Client: The target is bacterial ribosome-binding factor A: MQRPERLEDQVHFLLSTLVQRELRDPELGFLTLTAVRLSPDRSVAKVYFTVLPANGGDQEAQEGITRKALGRAAGFLRTQLATRLKMKRVPELRFFPDSTLNAGNHMETLLSEIEQERAARPADPDAADTAEA

The starting minibinder is: SEEDAREIEEELEELYELFYEVFEELDPEDEENYEKLKTLFHLAVALRYFLIAFNEQGGKGSPERARRSLARMREGLEALR

Modelled complex:
């Protein structure tokens, strides 16, 4: 039985896909959505992002430019959420630069999870044949 | 060092290019690619957190640890191909 995905994860996936495929605006820079947090009543989605300036420019200035561009795209993004996730009420999207403390620890957690998922695949026939499932 | 930091940033740029190559290879409308695309986006987040942590240290962290992290990210990206 598959575990149902959290709505925050579904929103993060769809928005990440849309940013990479549909919003190829040079003003967005090298944009990554790092997290989505829904308010308890699901009226607001806080979308955290980071961006790499394209020309080695000022990080803070690029964040401001990117935040404005995401804001202009919010209507399009909300329409896609409504359509693809079949949401009756679509949260308002608010975009924030990610200022996560302990970024190194967050990186390590993500990489370890990815590596554990890859290691769970049968890359070693002896390990894969043991009583795992 | 200044040269180590520059080399690490160049490798990071190469990883972003690899990310886009892998993304173009994975059709998001194909349900068979769903799990691969989820992993791809988590790698993008890890890559960005690497950069944040690297910049917070002013490039003074261990270059060997930084290169190992980038190698792990490259291996993760290549595994999706």
């Amino acid at each position: 039985m598959q575990r149902p995905e959290r709505l925050e994860d579904q929103v993060h996936f769809l928005l990440s896909t849309l940013v990479q495929r549909e919003l190829r605006d040079p003003e967005l820079g090298f944009l990554t959505l790092t997290a989505v947090r829904l308010s308890p009543d699901r009226s607001v989605a806080k979308v955290y992002f980071t961006v790499l300036p394209a020309n080695g420019g000022d990080q803070e200035a690029q964040e401001g430019i990117t935040r404005k561009a995401l804001g202009r795209a919010a209507g399009f993004l909300r329409t896609q959420l409504a359509t693809r996730l079949k949401m009756k009420r679509v949260p308002e999207l608010r975009f924030f630069p990610d200022s996560t403390l302990n970024a190194g620890n967050h990186m390590e957690t993500l990489l370890s999870e990815i590596e554990q998922e890859r290691a769970a695949r049968p890359a070693d026939p002896d390990a894969a044949d043991t009583a795992e499932a | 060092s200044e040269e180590d930091a520059r080399e690490i940033e160049e490798e990071l740029e190469e990883l972003y290019e690899l990310f886009y190559e892998v993304f173009e290879e994975l059709d998001p409308e194909d349900e068979e690619n769903y799990e691969k695309l989820k992993t791809l986006f988590h790698l993008a987040v890890a890559l960005r957190y690497f950069l944040i942590a690297f910049n917070e240290q002013g490039g003074k962290g261990s270059p060997e640890r930084a290169r190992r992290s980038l190698a792990r990210m490259r291996e993760g990206l290549e595994a999706l191909r």

Where do they meet?

Consultant: The binder's second helix runs across target F13, the strands bearing T32 and T50, and the helix bearing M107, L110, L111 and I114. Its first helix lies against target Q20 and F30, and its third against target M107 and L111. All structures and binding outcomes here are computed, not measured.

Client: Does Y to W at position 16 leave the binder binding better or worse?

Consultant: Better, by prediction, so this becomes the baseline. The first-helix tyrosine rests on target F30 and L52, while tryptophan only grazes target T32. Binder R48 gains a hydrogen bond to the target's F30 backbone, so the benefit may be indirect.

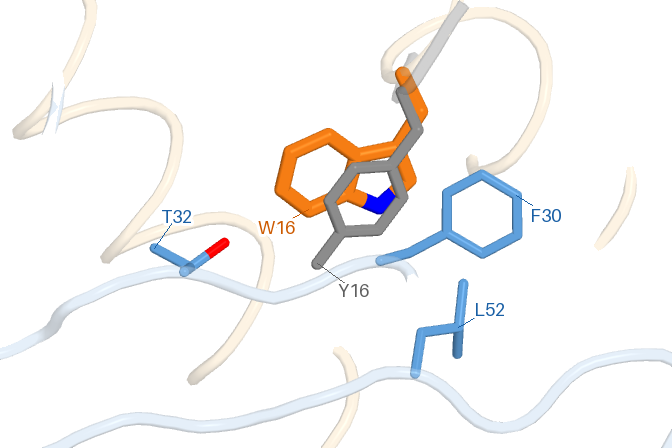
Y to W at position 16, old side chain gray and new orange, with target F30, T32 and L52 in blue. Each close-up shows one of several predicted models, with close polar atoms joined by dashes; the discussion ignores those that don't recur across predictions.

Client: Are F to A at position 23 and S to N at position 69 likely to make it stickier?

Consultant: No, it is predicted to be far less sticky. First-helix F23 lies against target Q20 and R21, and third-helix S69 against target M107. This candidate has no reliable pose, and either edit could be responsible.

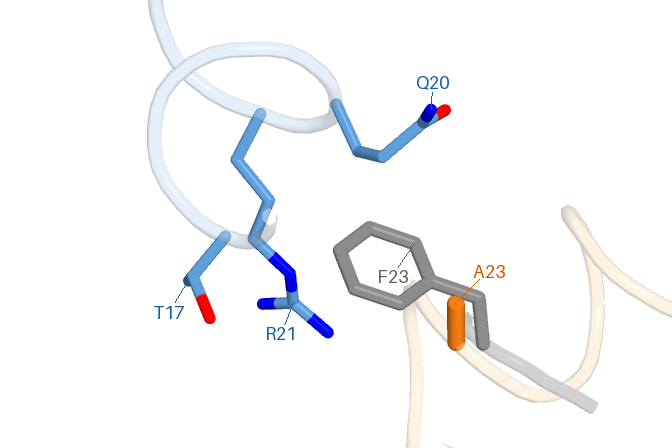
F to A at position 23, overlaid on the baseline pose, with target T17, Q20 and R21.

Client: What's the likely effect of V to A at position 45 with A to E at position 79?

Consultant: A large predicted loss in binding. Second-helix V45 touches target T34 and L110, while A79, near the binder's end, brushes target R118. No dependable complex emerges, so I cannot divide the blame.

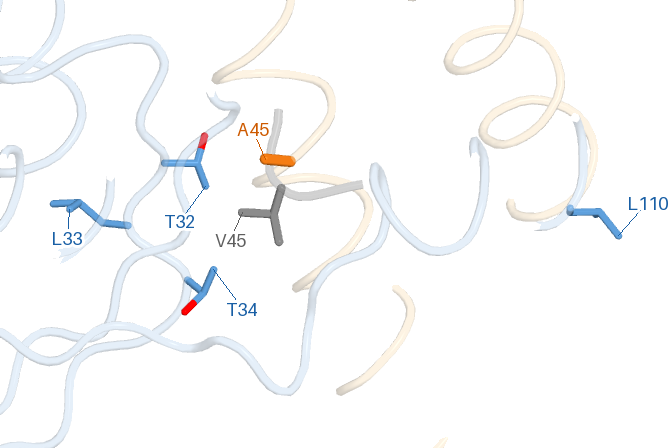
V to A at position 45, with target T32, T34 and L110.

Client: Tell me whether R to V at position 48 does better or worse than the baseline.

Consultant: Better in the model, and it is kept. The second-helix arginine hydrogen-bonds to target T32 and the F30 backbone. Valine instead nestles against target T32, T50 and L52, while binder W16 and Y20 settle onto target F30. A compact nonpolar group seems to suit these strands.

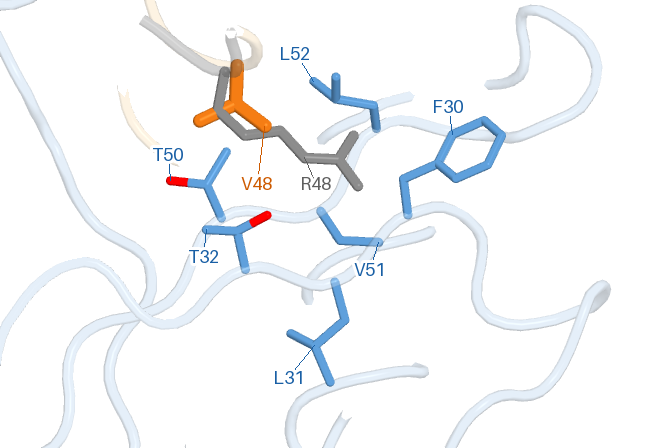
R to V at position 48, with target F30, T32, T50 and L52.

Client: Is H to K at position 42 likely to make it stickier?

Consultant: No, predicted binding is about unchanged, so histidine stays. It skims target L110 and I114 from the second helix. Lysine rests on I114 and forms salt bridges with target E113 and E117, but such pairs may barely repay the cost of shedding water.

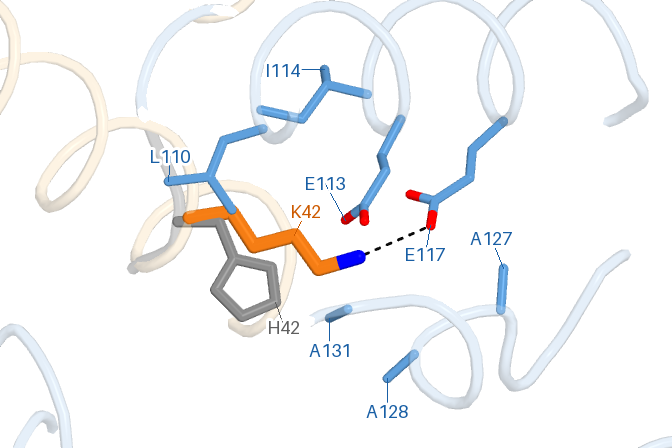
H to K at position 42, with target E113, I114 and E117.

Client: What should I expect from S to V at position 69?

Consultant: A predicted loss in binding. Both side chains sit against target M107, so the contacts don't explain it.

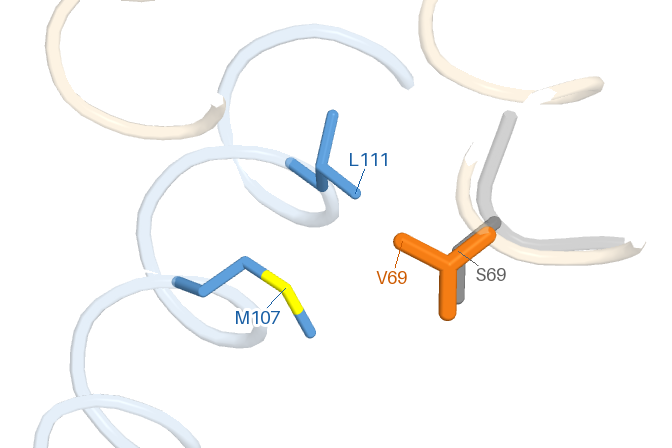
S to V at position 69, with target M107 and L111.

Client: Is binding better or worse with K to I at position 38?

Consultant: Worse, as computed. Both residues lean on target F13 from the second helix, and new hydrogen bonds elsewhere don't rescue the candidate. Lysine's charge or flexibility may matter here.

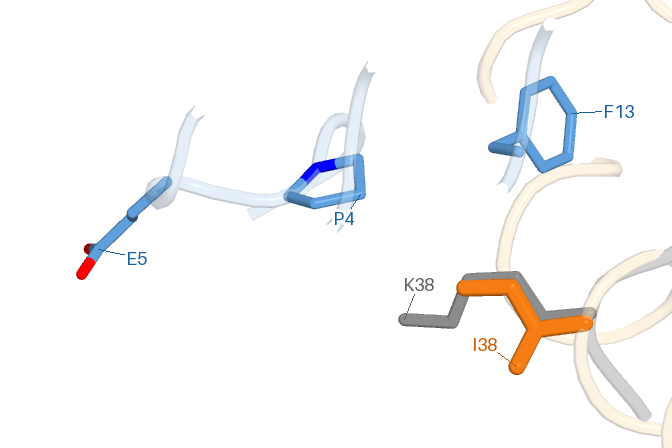
K to I at position 38, with target E5 and F13.

Client: Would F to D at position 41 with R to L at position 72 be stickier?

Consultant: No, expect it to be far less sticky. Second-helix F41 covers target F13, S16 and T17. Third-helix R72 lies on target L111 and forms salt bridges with E108 and E115. The candidate cannot be placed confidently; burying a charge and losing those bridges are both plausible causes.

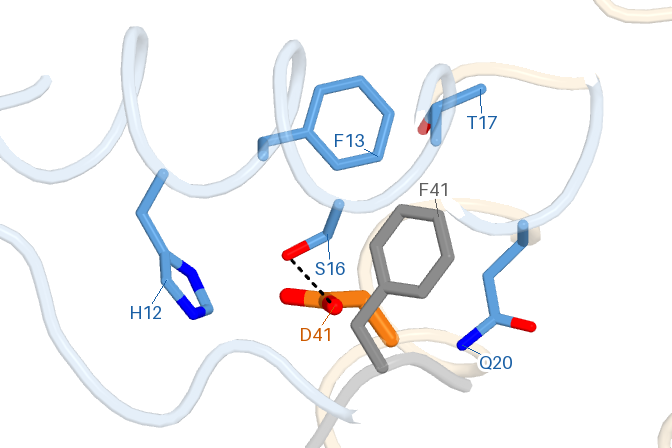
F to D at position 41, with target F13, S16 and T17.

Client: What's the likely effect of A to M at position 46?

Consultant: A large loss in modelled binding. This second-helix alanine fits against target L110 and L111. Methionine yields no trustworthy pose, suggesting there is too little room for it.

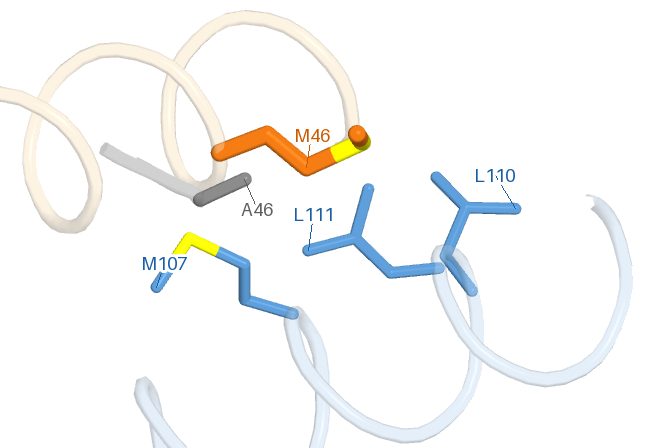
A to M at position 46, with target M107, L110 and L111.

Client: Take H to M at position 42, F to L at position 50 and S to F at position 69. Better or worse?

Consultant: Predicted to be worse. M42 meets target I114, second-helix L50 keeps the contact with target M107, and F69 spans target M107 and L111. However, binder E75 loses its salt bridge to target R118. No edit can be singled out.

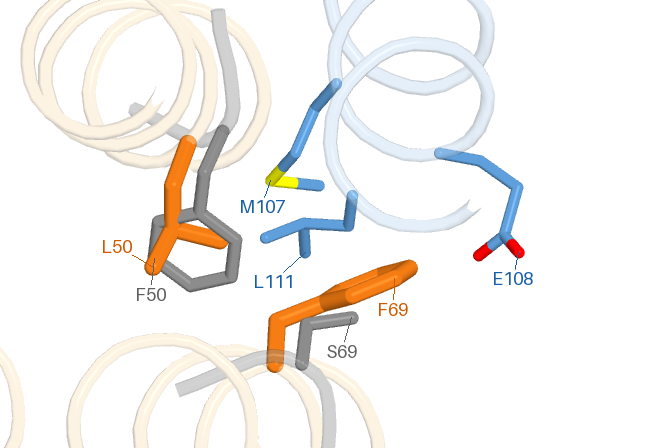
S to F at position 69 and F to L at position 50, with target M107 and L111.

Client: Do L to G at position 37, A to G at position 44 and V to L at position 48 make it stickier?

Consultant: No, less sticky by prediction. Position 37 nearly lets go of target F13, position 44 still only grazes target T32, and L48 keeps target T50 and L52 but loses T32. The glycines may also loosen the second helix.

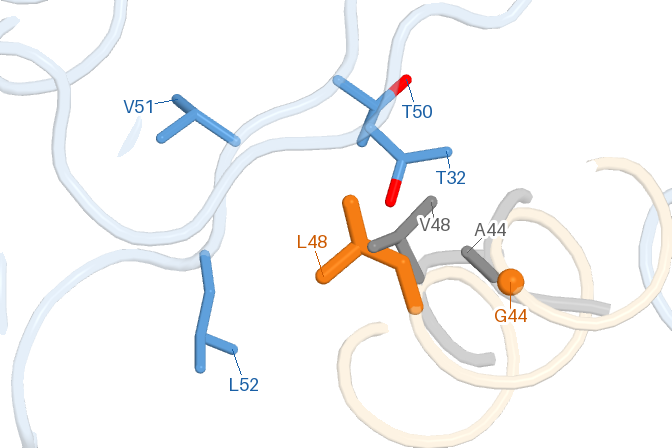
V to L at position 48 and A to G at position 44, with target T32, T50 and L52.

Client: What comes of Y to W at position 20, K to R at position 38 and R to L at position 72?

Consultant: A large predicted loss, with no credible pose. In the baseline, first-helix Y20 touches target R24 and F30, and K38 touches target F13. Both candidates that remove R72's salt bridges fare badly, which casts suspicion on that edit without isolating it.

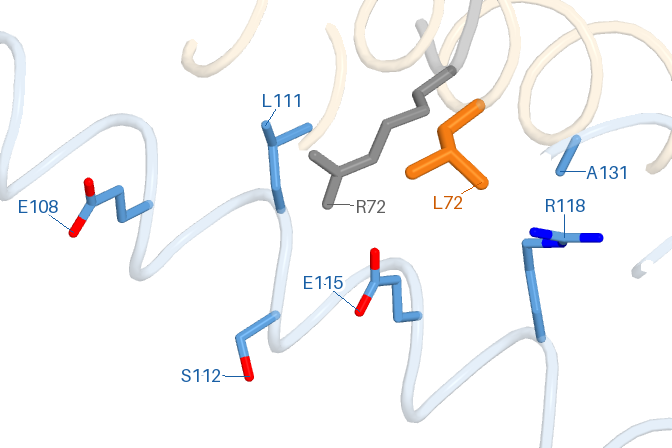
R to L at position 72, with target E108, L111 and E115.

Client: Tell me whether A to N at position 44 with V to A at position 45 binds better or worse.

Consultant: Far better in the prediction, and both join the baseline. Where A44 hardly reaches target T32, asparagine lies on target F30 and hydrogen-bonds to the L31 backbone. A45 keeps target T32 but gives up T34 and L110. The same alanine does poorly alongside E79, so the accompanying edit or the changed baseline apparently matters.

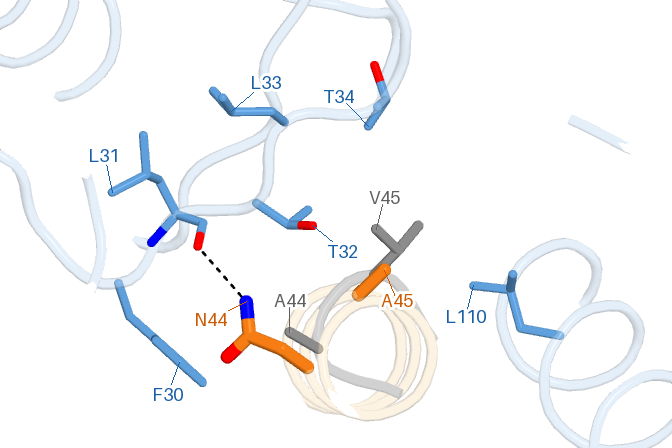
V to A at position 45 and A to N at position 44, with target F30, L31 and T32.

Client: Are E to Y at position 24, T to W at position 39 and Y to S at position 49 likely to add stickiness?

Consultant: No, computed binding is far weaker, and the pose is uncertain. In the baseline, E24 brushes target R21, T39 touches target I114, and second-helix Y49 spreads over target T50, A103, H106, M107 and L110. Losing that ring is a plausible cause, though tryptophan could also crowd I114.

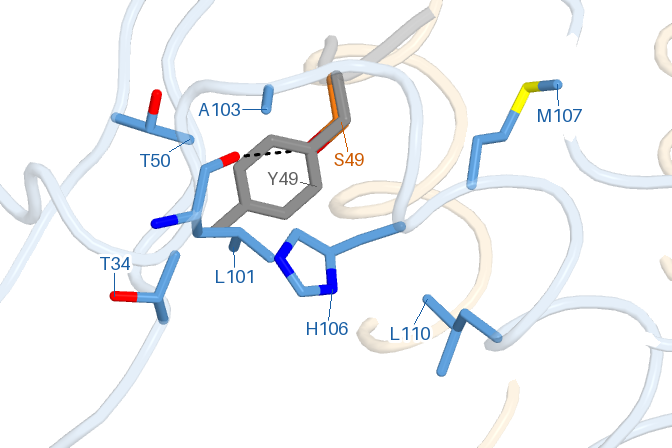
Y to S at position 49, with target T50, A103, H106, M107 and L110.

Client: What's the likely effect of W to I at position 16, H to K at position 42 and N to Y at position 44?

Consultant: A predicted gain, and all three are kept. Position 16 loses its hold on target F30, K42 adds salt bridges to target E113 and E117, and Y44 trades the backbone hydrogen bond for a ring against target Q20 and F30. Lysine alone is neutral on an earlier baseline, so the other edits or the combination may be responsible.

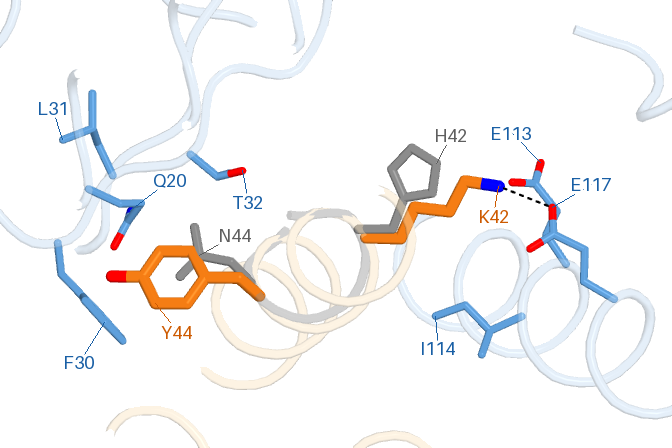
H to K at position 42 and N to Y at position 44, with target Q20, F30, E113 and E117.

Client: Does L to G at position 51 leave binding better or worse?

Consultant: Better, as modelled, so it stays. The second-helix leucine rests on target F30 and L52, whereas glycine scarcely reaches L52. Binder Y20 gains a hydrogen bond to target Q20, Y44 reaches target T32, and V48 reaches target V51. Removing bulk may let these residues seat more closely.

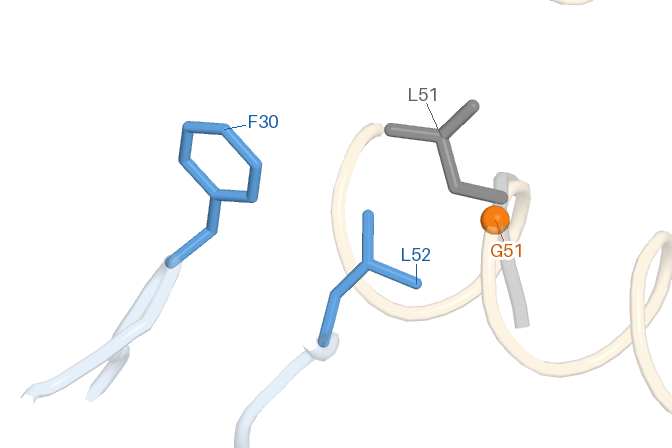
L to G at position 51, with target F30 and L52.

Client: Which candidate is best overall?

Consultant: That one, with a confident interface and far better predicted binding than the start. It carries I16, K42, Y44, A45, V48 and G51: SEEDAREIEEELEELIELFYEVFEELDPEDEENYEKLKTLFKLYAALVYFGIAFNEQGGKGSPERARRSLARMREGLEALR

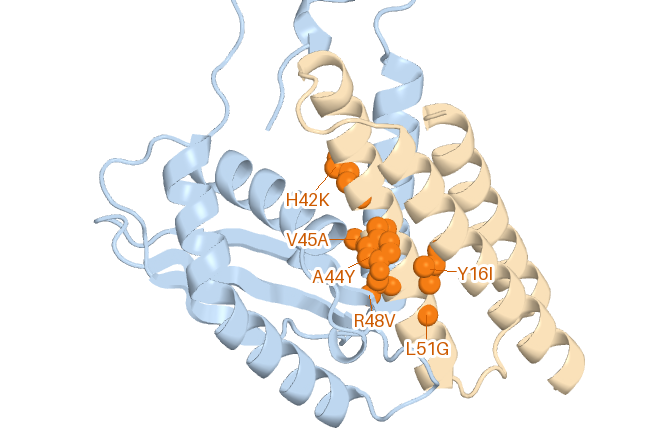
The final complex, target pale blue and binder pale orange, with side chains that differ from the start as orange spheres.

Client: So what does this target want from a binder?

Consultant: The predictions favor a second helix that mixes broad rings with small side chains. The rings are F41 over target F13, Y44 against target Q20 and T32, and Y49 against target M107 and L110, though none is tested alone. Single edits support alanine at 46 against target L110 and L111, and valine at 48 and glycine at 51 facing the target's strands.

Around that core, they favor positive side chains near target glutamates: K38 by E5, and probably R72 between E108 and E115. K42 is compatible but shows no benefit alone. They argue against bulk at 46, isoleucine at 38 and valine at 69, and, less directly, against stripping the rings from 23, 41 or 49 or the charge from 72.